The binder covers a largely helical surface of rubrerythrin from Gammaproteobacteria, where a strip rich in acidic side chains runs beside a hydrophobic patch. Whenever binding is called better or worse here, the verdict comes from computation on modelled structures, not from experiment.

Target: MSEALYQDEAVFLAHSVALEQEATERLYELADTLEIHNNRSLSSLLRELAAYSEQHARQVAGLCQGHSLPGLRAWEYAWPQDESPEVFHYSQVHYLLQAEQALQVALEVEQNAAAFYRDVAARTHNPQIQRWALQFAGEEEEHVRKLQARLLQVNAGQSPRDHTDFDPPQIPE

Starting nanobody: QVQLVESGGALVQPGGSLRLSCAASGFTISLYKMRWYRQAPGKEREWVAGMGGFLGDTSYEDSVKGRFTISRDDARNTVYLQMNSLKPEDTAVYYCNVRVGRLYWGQGTQVTVSS

Backbone model:
Amino acid sequence: MSEALYQDEAVFLAHSVALEQEATERLYELADTLEIHNNRSLSSLLRELAAYSEQHARQVAGLCQGHSLPGLRAWEYAWPQDESPEVFHYSQVHYLLQAEQALQVALEVEQNAAAFYRDVAARTHNPQIQRWALQFAGEEEEHVRKLQARLLQVNAGQSPRDHTDFDPPQIPE
Amino acid sequence: QVQLVESGGALVQPGGSLRLSCAASGFTISLYKMRWYRQAPGKEREWVAGMGGFLGDTSYEDSVKGRFTISRDDARNTVYLQMNSLKPEDTAVYYCNVRVGRLYWGQGTQVTVSS
């Protein structure tokens, strides 16, 4: 990552918007997958978290209004390639296995976001960036806690009594 | 209500150029990642190009790099795909998509590259 990411407000805010938009996309994709497999409770949780990230991206983009954005370079923080909106479906999967894997992916998304903001907060000499990064990290860490609590419920065997959790993965091997 | 409407598909000779449009309504395109896909007869839909929302950063599938350019007009809420040096293998129905809570697709526009 460039030094500007840690010290330049416009660069930090722009990367934050991009990170939040990528998280939004991934969380909604996971929610769609869970809805297809009749896990509406978990899908609703992931939609709630995705909607939060979506609104947060909008708010951070608003903060960029006072900065010269046309001069920004292509971002150096690369989200894993998203050339295709692939949705993982399991051909012969038990509901609990699908829910656990979806939760683990969502947890990784939120943990990576929190880690990014914590790294910036630790390395910036700009007090405004530090305040933003600490606030954003705290919000992502709250999402991590919600996901961890739900993962414990899934692992404890609390599953819906629904006989439709048998759809195969759409991505063949 | 989110809607995407593609246009600009046509019959064109190999080596020709074409510009597709994806007119969006119900959301602000600069806040979402916009993507182009294509589907040739008998094949799976494949990703072609994408544009990130806020930063407008672009990405392309390897076979179209240097030939295709994605762009947008925020004032018209429209995404474009400029296609140059067209080849017969570019023949497909072209779709744009966006995820605004749920995944939305346009109805598609037919591009045919043949003599």

Residues are numbered sequentially along each chain, not by an antibody scheme. Every swap is in the nanobody, and each variant is made from and compared with the incumbent, the best design so far.

## Arg99→Lys

In CDR3, Arg99 lies against the target's Glu25, Tyr28 and Glu29 and forms salt bridges with Glu25 and Asp32. With lysine there, the modelled interface deteriorates sharply, and no reliable pose emerges. Positive charge alone seems insufficient: arginine's broad, flat guanidinium can span carboxylates in a way that lysine's amine cannot.

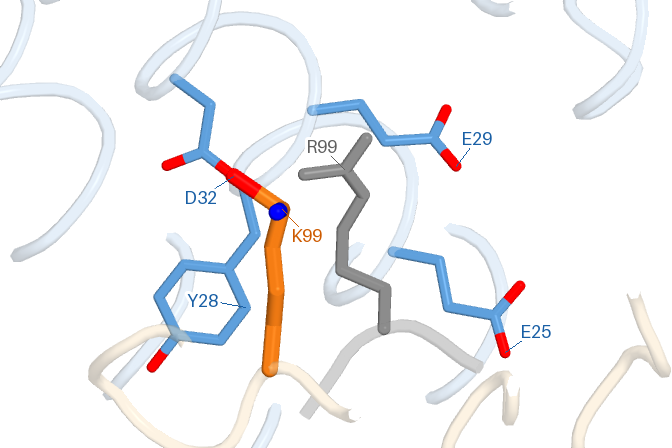
Arg99→Lys near the target's Glu25, Tyr28, Glu29 and Asp32, with the old side chain gray, the new one orange and target residues blue. Each close-up shows one of several predicted models, with close polar atoms joined by dashes; the text goes by what most predictions agree on, which may be fewer bonds.

## Gly53→Asp and Arg99→Glu

Gly53 in CDR2 only grazes the target's Gln21, while Arg99 pairs with Glu25 and Asp32. The result is a large predicted loss, with no dependable placement of the nanobody. Glutamate would plausibly be repelled by the acidic strip, though Asp53 may share the blame.

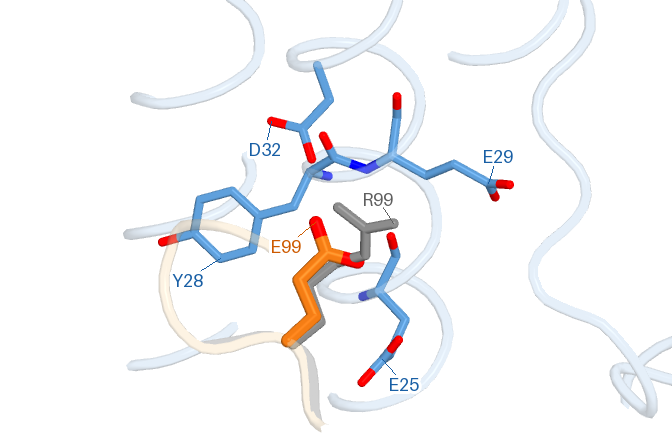
Arg99→Glu, laid onto the incumbent's pose, beside the target's Glu25, Tyr28, Glu29 and Asp32.

## Leu55→Ser

Leu55 in CDR2 rests on the target's Ala14 and Ala18. Serine is expected to hurt, and the binding pose becomes uncertain. A small polar side chain probably covers these alanines poorly, giving up the benefit of burying nonpolar surface.

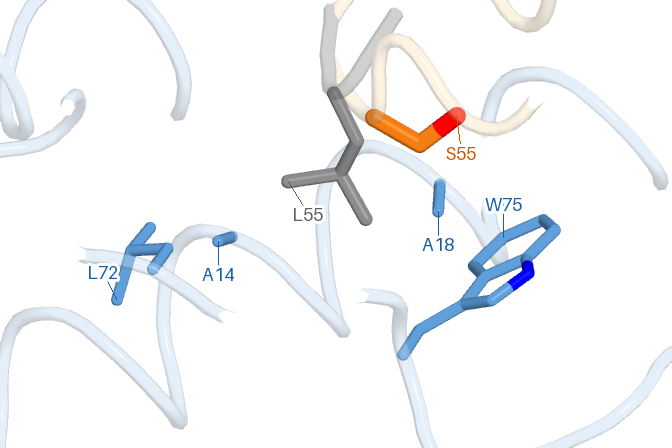
Leu55→Ser, laid onto the incumbent's pose, with the target's Ala14, Ala18, Leu72 and Trp75.

## Arg102→Gln and Leu103→Pro

Arg102 in CDR3 forms salt bridges with the target's Asp32 and Glu35, despite the like charge of Arg47 nearby. Leu103 just brushes Asp32. This variant is predicted to bind far worse and finds no convincing pose. Glutamine removes a useful-looking charge and proline constrains the backbone, so either could be responsible.

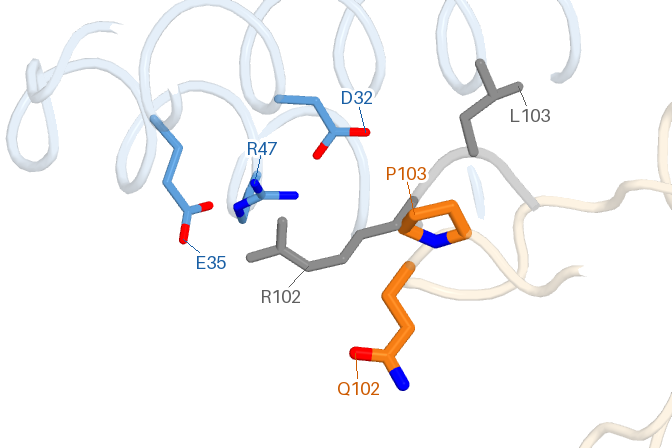
Arg102→Gln and Leu103→Pro near the target's Asp32, Glu35 and Arg47.

## Lys33→Phe and Gly52→Lys

Lys33 in CDR1 makes only glancing contact with the target's Glu22 and Glu25, and Gly52 in CDR2 has no lasting partner. The modelled interface improves greatly, and this variant becomes the incumbent.

The pose shifts. Phe33 packs against the target's Gln21, Glu22 and Glu25, while Lys52 lies along Glu22 and forms a salt bridge with it. The ring probably exploits the nonpolar stems of these polar side chains, with the lysine better placed to meet a carboxylate. Neither swap can be credited alone.

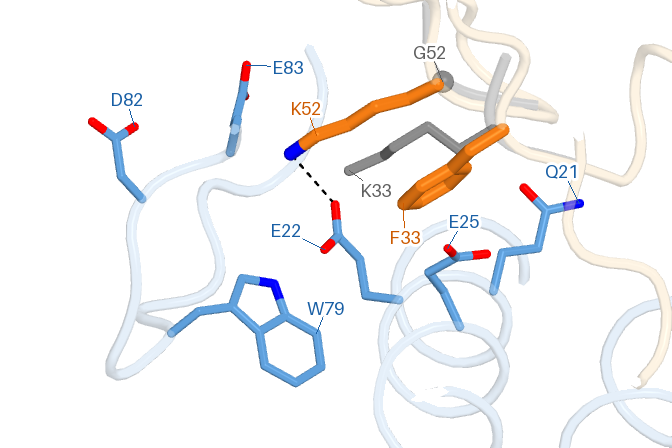
Lys33→Phe and Gly52→Lys with the target's Gln21, Glu22, Glu25, Trp79, Asp82 and Glu83.

## Asn97→Met

Asn97, at the base of CDR3, has no consistent contact with the target. Methionine is predicted to diminish binding. It gains no steady partner either, and the nanobody's Arg99 stops packing on the target's Glu25. The effect may be indirect, through the way this position supports the loop.

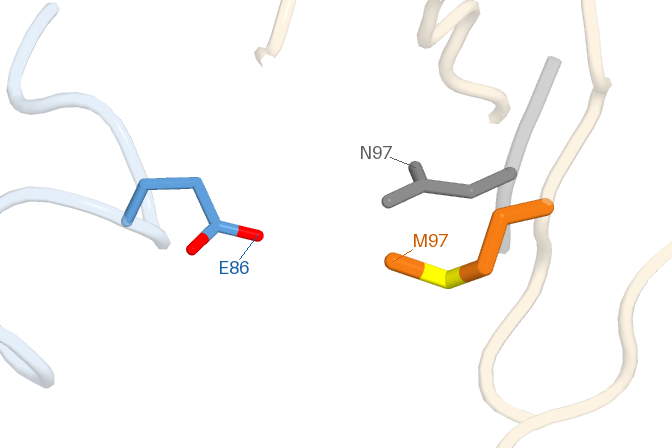
Asn97→Met, shown with the target's Glu86.

## Tyr32→Gln

Tyr32 in CDR1 packs on the target's Glu54 and hydrogen-bonds to both Glu54 and Arg58. Glutamine brings a large predicted loss and leaves the pose unresolved. Although it can also hydrogen-bond, it probably lacks the reach and rigid packing surface of tyrosine.

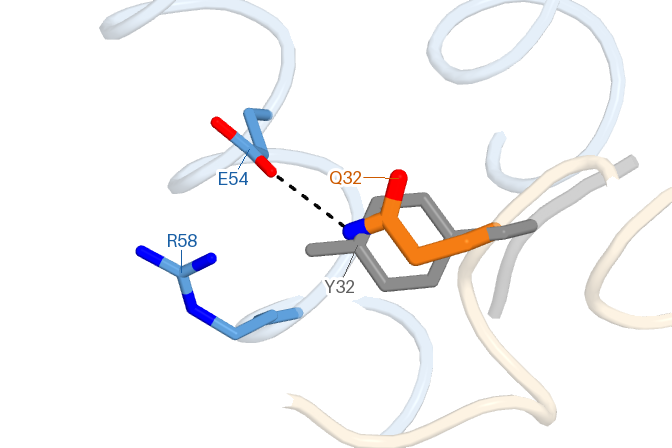
Tyr32→Gln beside the target's Glu54 and Arg58.

## Gly101→Val

Gly101 in CDR3 hydrogen-bonds through its backbone to the target's Arg47. The valine variant is predicted to bind worse. It packs on the target's Tyr28, but the bond to Arg47 is gone. A branched side chain may disfavor a loop shape that glycine adopts easily.

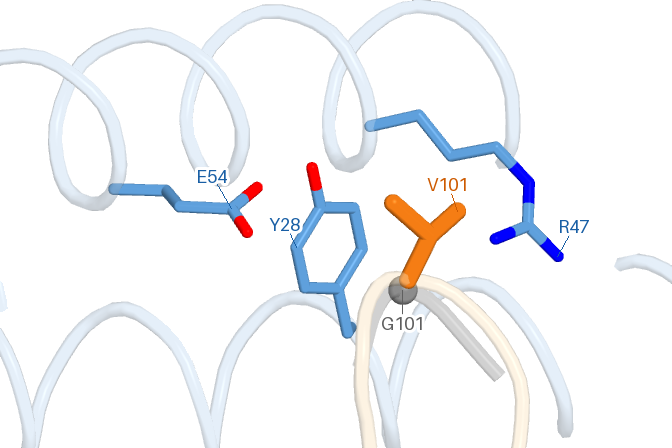
Gly101→Val among the target's Tyr28, Arg47 and Glu54.

## Ser30→Tyr and Gly53→Pro

Ser30 in CDR1 and Gly53 in CDR2 each touch the target's Gln21 only lightly. Together, the swaps are expected to hurt badly, and no trustworthy pose is found. Tyrosine might crowd the interface, or proline might distort CDR2; this variant cannot distinguish the two.

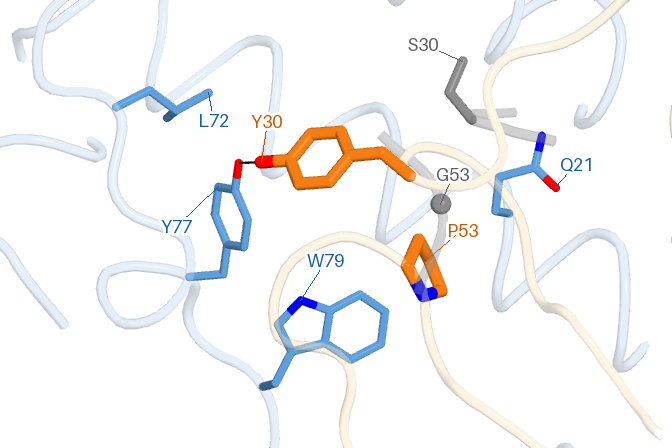
Ser30→Tyr and Gly53→Pro with the target's Gln21, Leu72, Tyr77 and Trp79.

## Gly101→Tyr

Here tyrosine replaces the glycine whose backbone bonds to the target's Arg47. The modelled interface deteriorates severely. Yet Tyr101 keeps that bond and adds packing on the target's Tyr28, so the contacts do not explain the result. Taken with valine, it suggests that this position needs glycine's small size or backbone freedom.

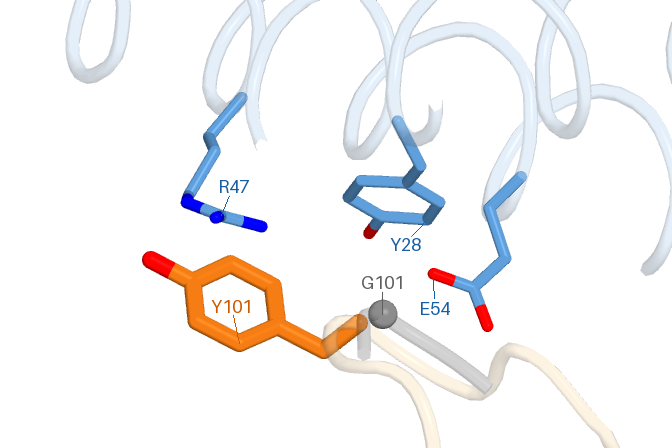
Gly101→Tyr among the target's Tyr28, Arg47 and Glu54.

## Phe33→Gln and Leu55→Met

In the incumbent, Phe33 lies across the target's Gln21, Glu22 and Glu25, and Leu55 sits on Ala18 and Leu72. The pair is predicted to diminish binding greatly. Gln33 merely skims the glutamates, while Met55 keeps the target's Leu72 and trades Ala18 for Ala14. Losing the ring's packing is a plausible cause, but methionine may contribute.

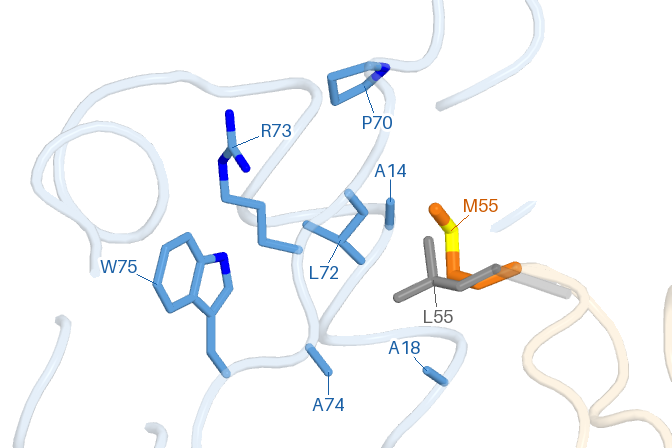
Leu55→Met with the target's Ala14, Ala18, Pro70, Leu72, Arg73, Ala74 and Trp75.

## Phe33→Tyr and Leu103→Phe

These swaps enlarge Phe33, which covers the target's Gln21, Glu22 and Glu25, and Leu103, which hardly reaches Asp32. A heavy predicted loss follows, with no settled pose. The added hydroxyl may not fit at position 33, or the new ring at 103 may disturb CDR3.

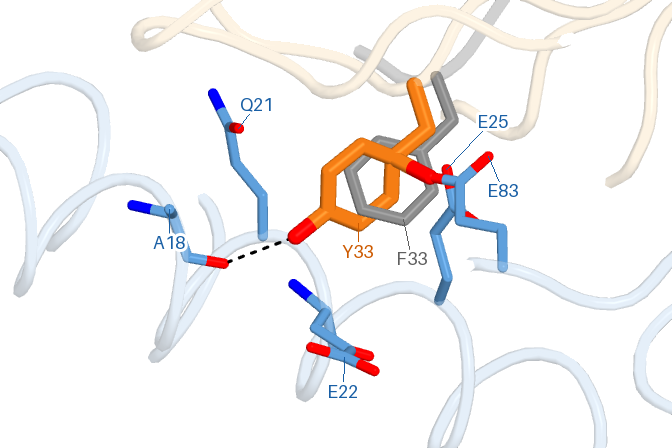
Phe33→Tyr near the target's Ala18, Gln21, Glu22, Glu25 and Glu83.

## Leu31→Ala

Leu31 in CDR1 packs on the target's Arg58 and makes a backbone hydrogen bond to Gln21. Alanine gives a predicted gain, and the variant takes over as incumbent.

Ala31 has only faint contact with the target's Gln21, and the nanobody's Tyr32 loses its hydrogen bond to Arg58. These losses do not account for the improvement. Perhaps the smaller side chain lets CDR1 settle more comfortably: in this design, the backbone of neighboring Ser30 bonds to the target's Gln21.

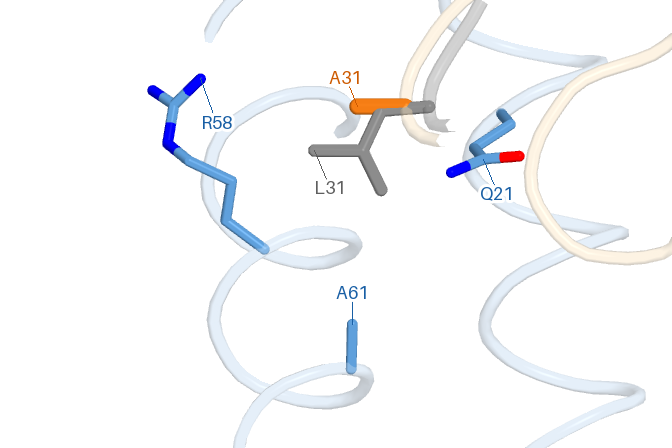
Leu31→Ala beside the target's Gln21, Arg58 and Ala61.

## Phe54→Trp

Phe54 in CDR2 nestles among the target's Ala14, Val17, Ala61, Cys64 and Leu69, with its backbone bonded to Gln21. Tryptophan is expected to hurt. It retains these contacts except the one with Leu69, and the nanobody's Arg102 loses its salt bridge to the target's Asp32. The larger ring may fit the hydrophobic patch less well and nudge the whole binder.

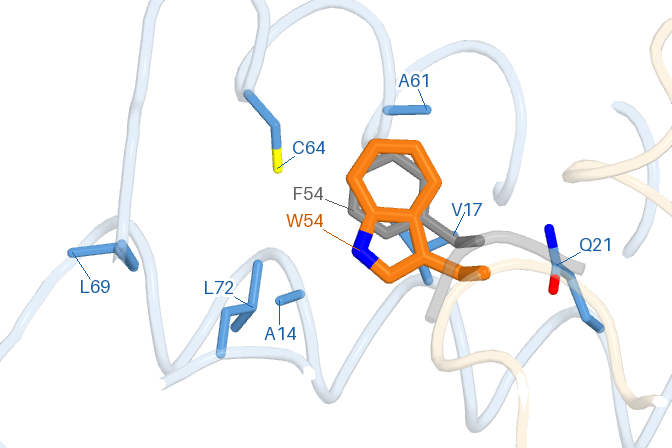
Phe54→Trp with the target's Ala14, Val17, Gln21, Ala61, Cys64, Leu69 and Leu72.

## Leu55→Ile

Leu55 now packs on the target's Ala18, Leu72 and Tyr77. With its isomer in place, the nanobody is predicted to bind much worse. The pose moves and Ile55 holds only Tyr77. The nanobody's Phe54 leaves the target's Cys64 and Leu69, and Arg102 parts from Asp32. Branching closer to the backbone probably spoils the fit, so shape appears to matter here as well as the hydrophobicity that serine lacks.

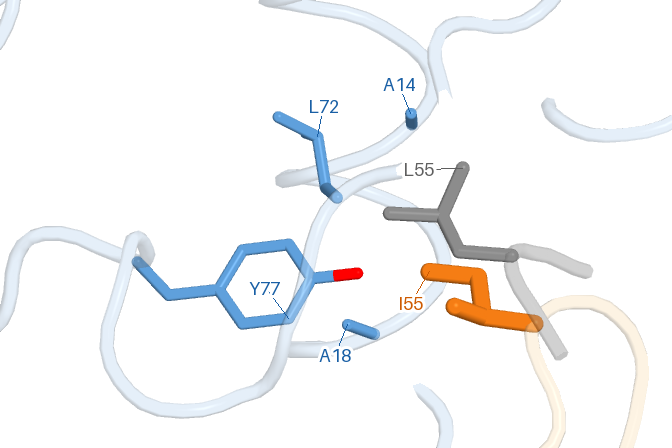
Leu55→Ile near the target's Ala14, Ala18, Leu72 and Tyr77.

## What the target wants

The best design carries Leu31→Ala, Lys33→Phe and Gly52→Lys. It is predicted to bind far better than the starting nanobody, with a confidently modelled interface.

Final nanobody: QVQLVESGGALVQPGGSLRLSCAASGFTISAYFMRWYRQAPGKEREWVAGMKGFLGDTSYEDSVKGRFTISRDDARNTVYLQMNSLKPEDTAVYYCNVRVGRLYWGQGTQVTVSS

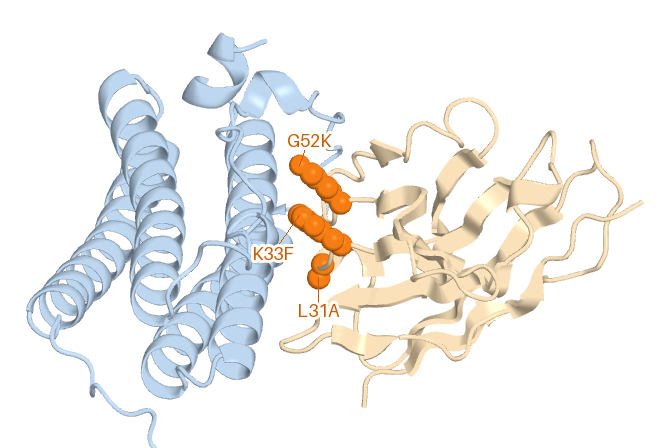
The whole final complex, with the target pale blue, the nanobody pale orange and the side chains that differ from the start as orange spheres.

Along the target's acidic strip, the predictions favor well-placed positive charges. The nanobody's Arg99 meets Glu25 and Asp32, and even lysine is a poor substitute. Its Lys52 pairs with Glu22, its Arg102 with Asp32 and Glu35, and its framework Arg35, never varied, with Glu25. They also favor aromatic packing on polar side chains: the nanobody's Tyr32 on Glu54, and its Phe33, introduced together with Lys52, across Gln21, Glu22 and Glu25.

On the hydrophobic patch, the predictions favor closely fitting nonpolar shapes, namely phenylalanine at nanobody position 54 and leucine at 55. Elsewhere they prefer small residues, with alanine at 31 and glycine at 101.

They argue against extra bulk at 54 or 101, serine or isoleucine at 55, glutamine at 32 and methionine at 97. Acidic residues and prolines in the binding loops also look risky, although they appear only in paired swaps.